Scientist: The target is a SKP1-like protein from Pentapetalae, possibly just one domain of it, and the binder is a nanobody, with both chains numbered sequentially.

Target: MSTKIIELKSNDGETFKVEEKVAIQSQTIAHMVEDDCANSEIPLPNVTGKILSLVIEYCKKHNVDEANPISAEELKKWDEKFLEIDQPTLFELILGANYLNIKSLLDLTCQTVADMITGKTLDEIRAHFNIENDFTPEEEEEIRRENQWAFE

Starting binder: QVQLVESGGGLVQPGGSLRLSCAASGIDIRLSILGWYRQAPGKQRELVARSPYGSTTEYADSVKGRFTISRDNDKSTVYLQMNSLKPEDTAVYYCNILKLRLSRGNFRESWGQGTQVTVSS

How does the starting design sit?

Colleague: All the structures and binding changes here are computed, not measured. The binder covers a largely hydrophobic, helical surface. Its CDR1 lies against target I94, N98, L106 and I117, and CDR2 runs along target C110 to K120. In CDR3, L100, L102 and F107 gather around target F91 and L95, while R101 and R104 form salt bridges with target E132, and E109 with target R126. Framework Y37 and W111 rest on target L122.

Scientist: Taking that design as the reference, does R108Y in CDR3 hurt binding?

Colleague: No, predicted binding is essentially unchanged. The arginine lies against target D134 and F135. The tyrosine keeps F135, reaches target E139 and I143, and hydrogen-bonds to E142, while binder R101 gains a salt bridge with E139. These added contacts bring no clear benefit, so R108 stays.

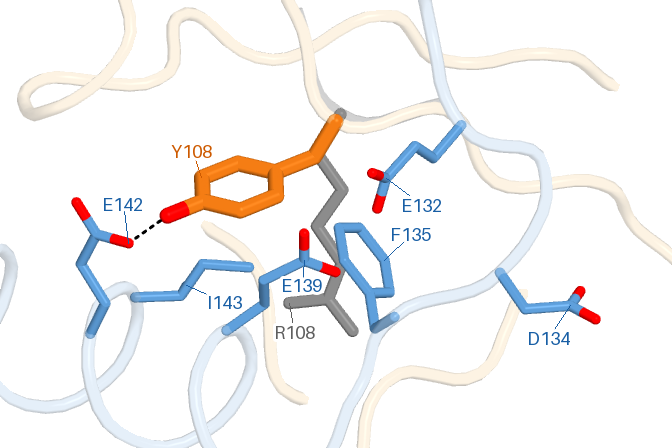
R108Y near target D134, F135, E139, E142 and I143, with the old side chain gray, the new one orange and target residues blue. These views use one predicted model apiece and draw its polar contacts as dashes; the text follows the consensus of the predictions, so the two can differ.

Scientist: Would you expect F107L, also in CDR3, to destabilise the complex?

Colleague: No, modelled stability stays about the same. The phenylalanine sits among target F91, V113, F129 and I131, and leucine reaches all but V113. A fairly large hydrophobic side chain seems sufficient, even without a ring. The reference keeps F107.

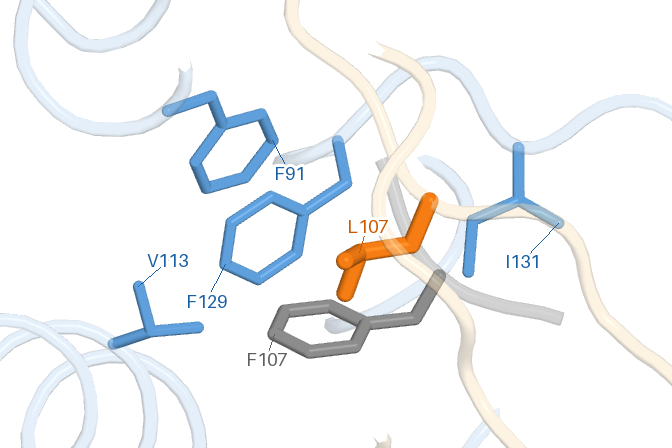
F107L with target F91, V113, F129 and I131.

Scientist: What is the net effect of I33Y in CDR1?

Colleague: No net effect is predicted. Isoleucine touches target I117. Tyrosine also extends to target V113, A114 and C110, hydrogen-bonding to the C110 backbone. However, binder P52 loses target I117 and binder L100 loses target L95, so gains and losses may cancel. I33 remains.

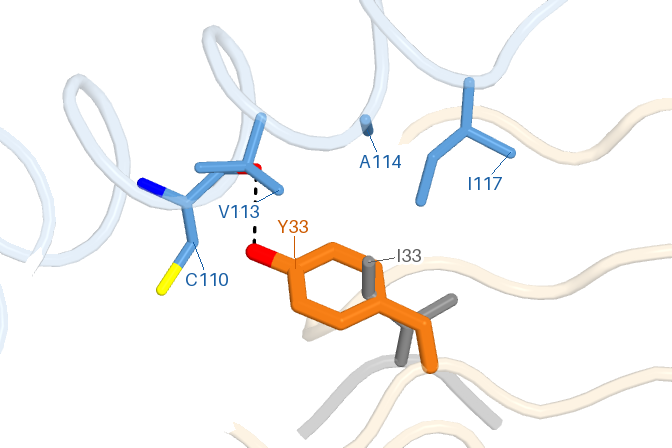
I33Y with target C110, V113, A114 and I117.

Scientist: Judge the CDR3 mutant L102P: does binding drop?

Colleague: No, predicted binding climbs, and this becomes the reference. Proline meets target E92 and L95 just as leucine does, and binder P52 loses target I117, so the contacts don't explain the gain. Proline restricts the backbone and may help hold the loop in its binding shape.

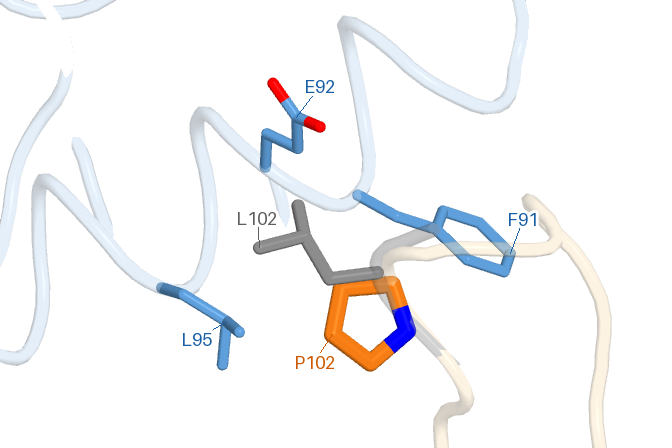
L102P with target F91, E92 and L95.

Scientist: Does T56R in CDR2 hurt binding?

Colleague: No, computed binding hardly changes. In this reference the threonine has no consistent partner, whereas arginine forms a salt bridge with target D115. If that pair is exposed, it may barely repay the cost of displacing water. T56 stays.

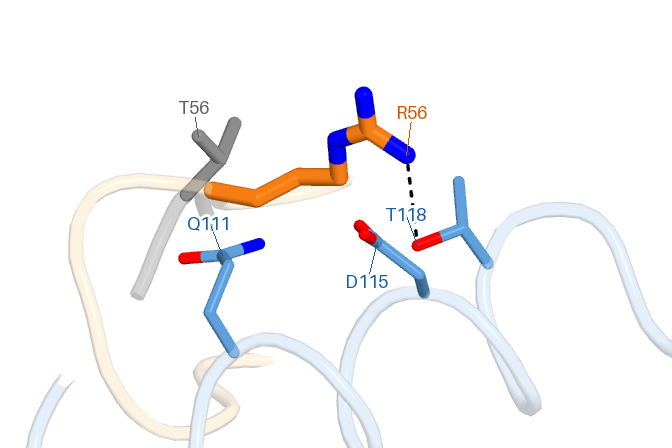
T56R with target Q111, D115 and T118.

Scientist: Would you expect F107A to destabilise the complex?

Colleague: Yes, the model predicts a less stable complex, so F107 is kept. Where the ring nestles among target F91, V113, F129 and I131, alanine only grazes the stretch from F129 to E132. Binder R104 also loses its salt bridge with target E132. A methyl group probably leaves empty a space that leucine can still fill adequately.

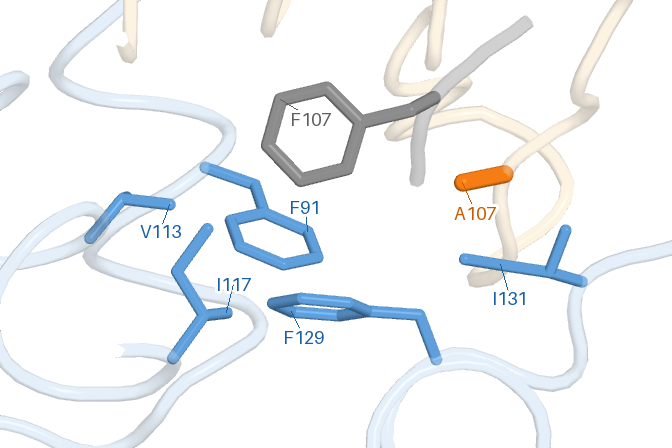
F107A with target F91, V113, I117, F129 and I131.

Scientist: What is the net effect of R104L in CDR3?

Colleague: Essentially none in the prediction. The salt bridge with target E132 disappears, and leucine merely brushes target P88. That bridge looks dispensable, perhaps because binder R101 can pair with the same glutamate. The reference is unchanged.

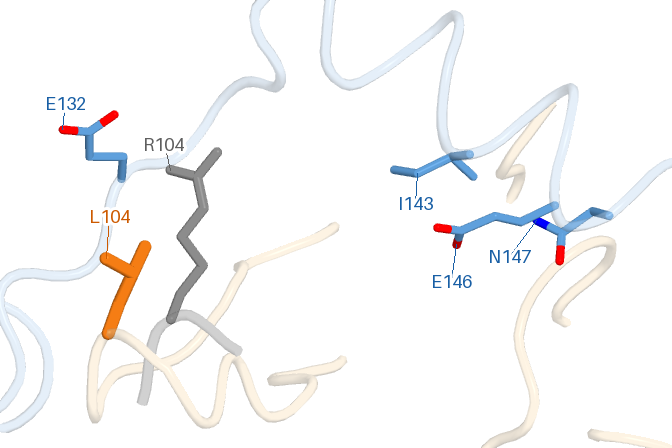
R104L with target E132, I143, E146 and N147.

Scientist: How about L100R in CDR3: does binding drop?

Colleague: No, it is predicted to rise, and the substitution joins L102P in the reference. Leucine contacts target F91 and I94, while arginine keeps only F91, but the binder settles into a different position. Binder I33 now meets target F129, R50 meets target I125, and P52 regains target I117. Meanwhile binder R104 loses its bridge to target E132, and N106 its hydrogen bond to the target N130 backbone. The benefit may come from this new fit, since the arginine's own contacts don't account for it.

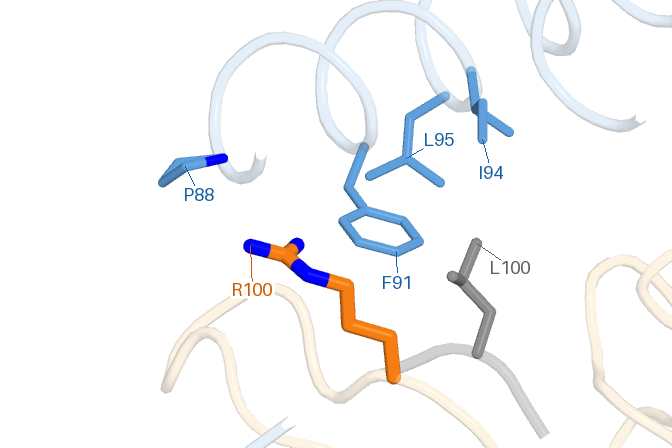
L100R with target P88, F91, I94 and L95.

Scientist: On this new reference, does T56R hurt?

Colleague: No, predicted binding is again about level. Here threonine hydrogen-bonds to target Q111. Arginine lies against Q111 instead and pairs with target D115. The binder also moves, with its S55 leaving target Q111 and its R108 leaving target D134. The D115 bridge gives no net advantage in either background, and T56 remains.

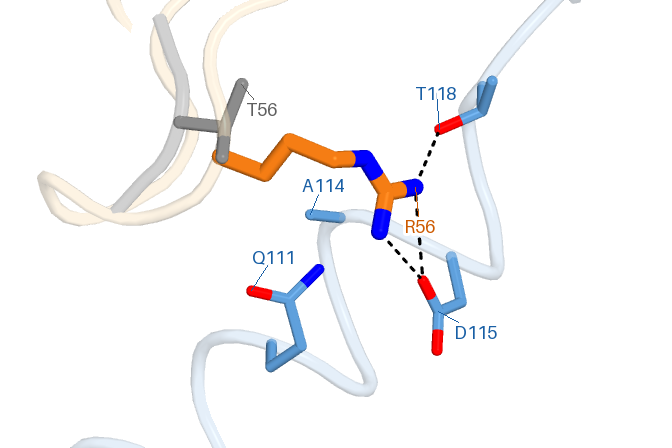
T56R with target Q111, A114, D115 and T118.

Scientist: Would you expect S55N, next door in CDR2, to destabilise the complex?

Colleague: Yes, it is likely destabilised according to the model. Serine sits against target Q111, but asparagine finds no lasting partner. Binder R50 also loses target I125, although T56 picks up target A114. The larger amide may fit poorly so close to the helix. S55 stays.

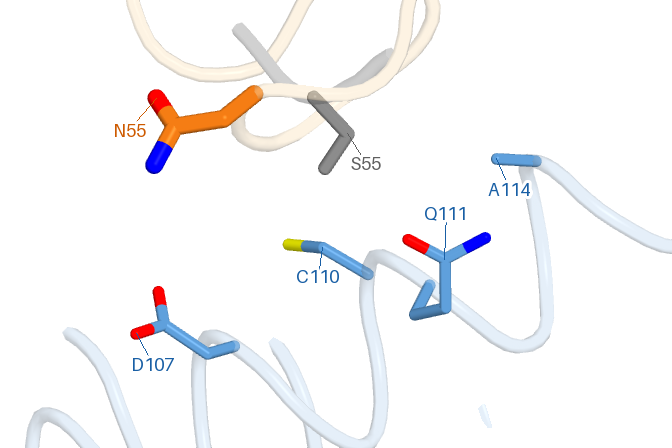
S55N with target D107, C110, Q111 and A114.

Scientist: What is the net effect of E109T in CDR3?

Colleague: A large predicted loss, so it is not carried forward. Glutamate forms a salt bridge with target R126, whereas the shorter, neutral threonine makes only a backbone-to-backbone hydrogen bond with target E132. Binder I33, R50 and S55 also lose target F129, I125 and Q111, respectively. The charge pair may help position the whole binder.

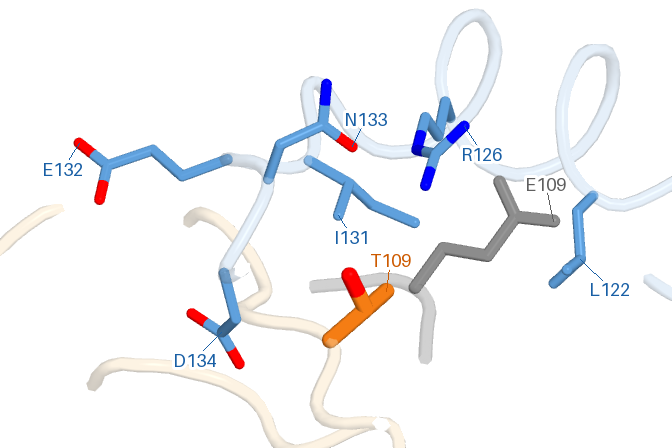
E109T with target L122, R126, I131, E132, N133 and D134.

Scientist: And with E109Q, does binding drop?

Colleague: Yes, predicted binding falls, though less steeply. Glutamine is about the size of glutamate but uncharged, and it too loses the bridge to target R126. Its backbone hydrogen-bonds to the backbone of target E132 and D134, and it also bonds to N133. Binder I33, Y53 and S55 lose contacts as well. Both neutral replacements suggest that the negative charge matters, and E109 is retained.

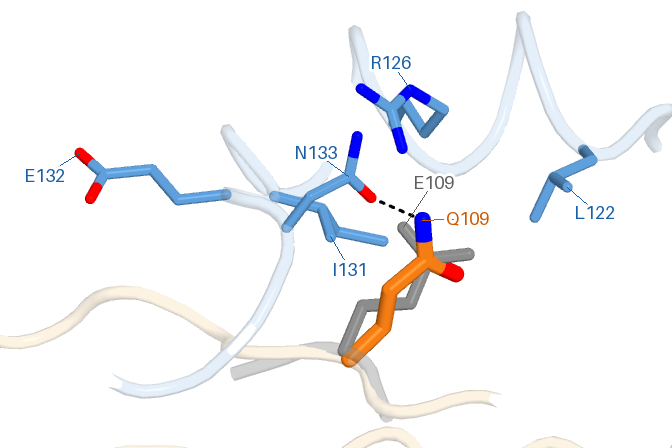
E109Q, with the old binder overlaid on the new pose, near target L122, R126, I131, E132 and N133.

Scientist: Does P52I in CDR2 hurt binding?

Colleague: No, it helps in the prediction and enters the reference. Proline touches target A114 and I117, and isoleucine adds V113. Binder S55 gains contact with target C110 and a hydrogen bond to Q111, although binder R50 loses its bond to the target I117 backbone. The branched side chain probably covers this hydrophobic helix face more fully.

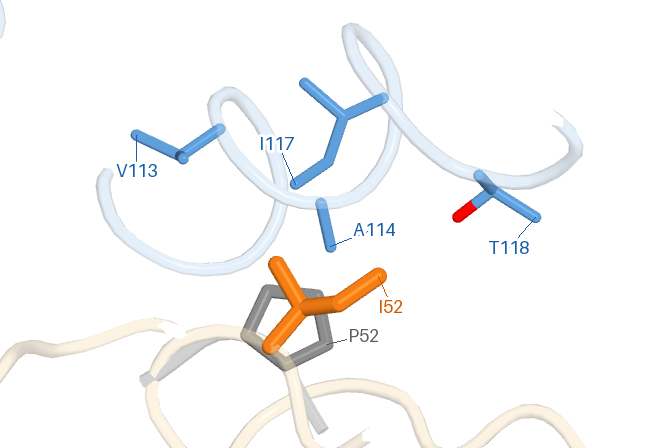
P52I with target V113, A114, I117 and T118.

Scientist: Would you expect reverting position 100, with R100L, to destabilise the complex?

Colleague: Yes, computed stability falls, so R100 stays. Leucine regains target I94 alongside F91, and the binder moves again. CDR3 gains contacts with target F91, E92 and F129, but in CDR2, I52 loses target V113, Y53 loses target I94, and S55 loses target C110. This fits the idea that arginine favors a better overall placement.

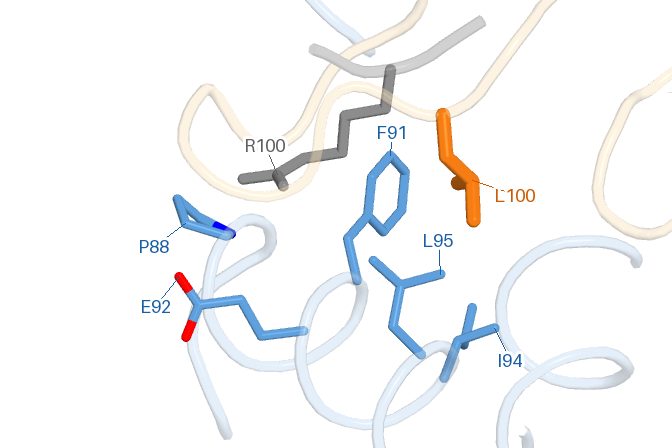
R100L with target P88, F91, E92, I94 and L95.

Scientist: What is the net effect of R30L in CDR1?

Colleague: No real change is predicted. Arginine has no persistent contact with the target, and leucine only skims target N98. The position seems too peripheral to matter much, and R30 is left in place.

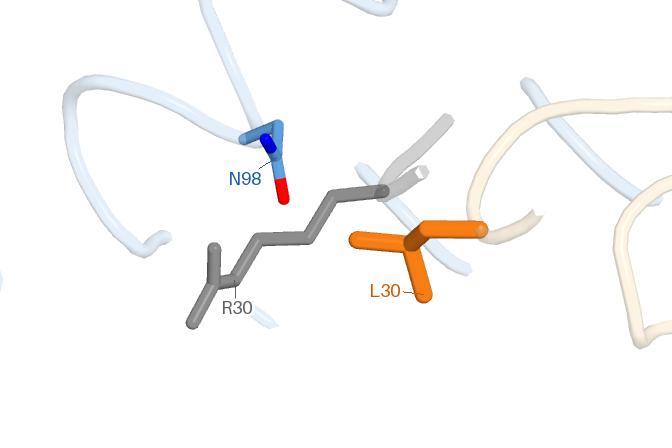
R30L with target N98.

Scientist: Judge F107A on the present reference: does binding drop?

Colleague: Yes, the model has it dropping here too. Alanine still touches target F129 and I131 but cannot reach F91 as the ring does. The binder changes position, with its I52 losing target V113 and its P102 losing target L95. Bulk at 107 appears to matter in both backgrounds, so F107 stays.

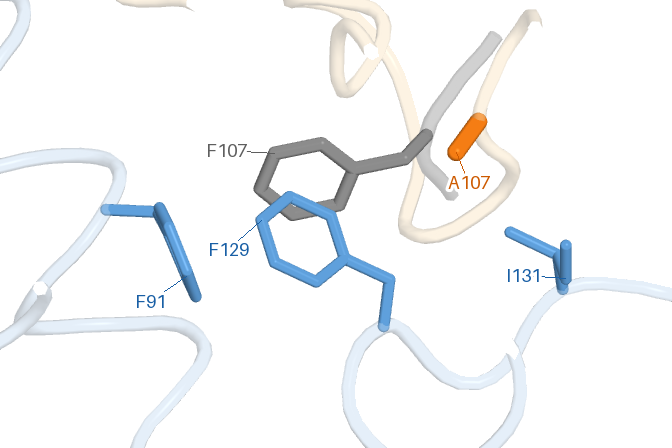
F107A with target F91, F129 and I131.

Scientist: Which design is best overall?

Colleague: The one carrying P52I/L100R/L102P. Its predicted binding is far better than the starting design's, and its interface is modelled with confidence.

Final binder: QVQLVESGGGLVQPGGSLRLSCAASGIDIRLSILGWYRQAPGKQRELVARSIYGSTTEYADSVKGRFTISRDNDKSTVYLQMNSLKPEDTAVYYCNILKRRPSRGNFRESWGQGTQVTVSS

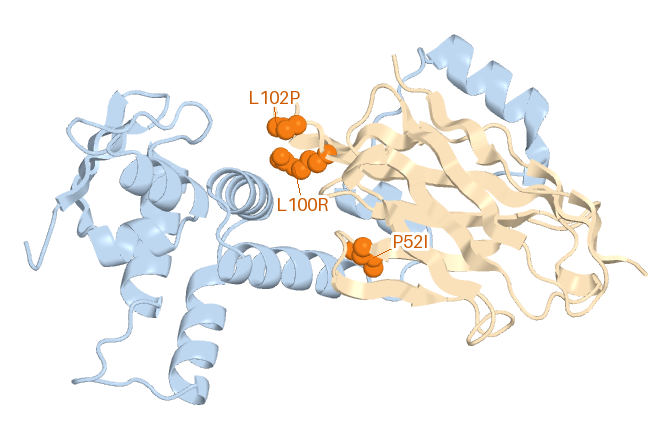
The whole final complex, with the target pale blue, the binder pale orange and the side chains at binder positions 52, 100 and 102 as orange spheres.

Scientist: So what does this target want from a binder?

Colleague: The predictions favor a well-filled hydrophobic interface held by a particular charge pair. Binder position 107 needs a sizeable hydrophobic residue, phenylalanine or leucine, against target F91, F129 and I131. Position 109 needs its glutamate opposite target R126. In CDR2, isoleucine at 52 suits target V113, A114 and I117, and the small serine at 55 suits Q111. In CDR3, proline at 102 beside target L95 and arginine at 100 beside target F91 each outperform leucine, possibly through loop shape and placement.

The predictions argue against alanine at 107, a neutral residue at 109 and asparagine at 55. Binder positions 30, 33, 56, 104 and 108 tolerate the substitutions tried but gain nothing clear from them, so an extra salt bridge or hydrogen bond is worth judging by how the rest of the interface responds.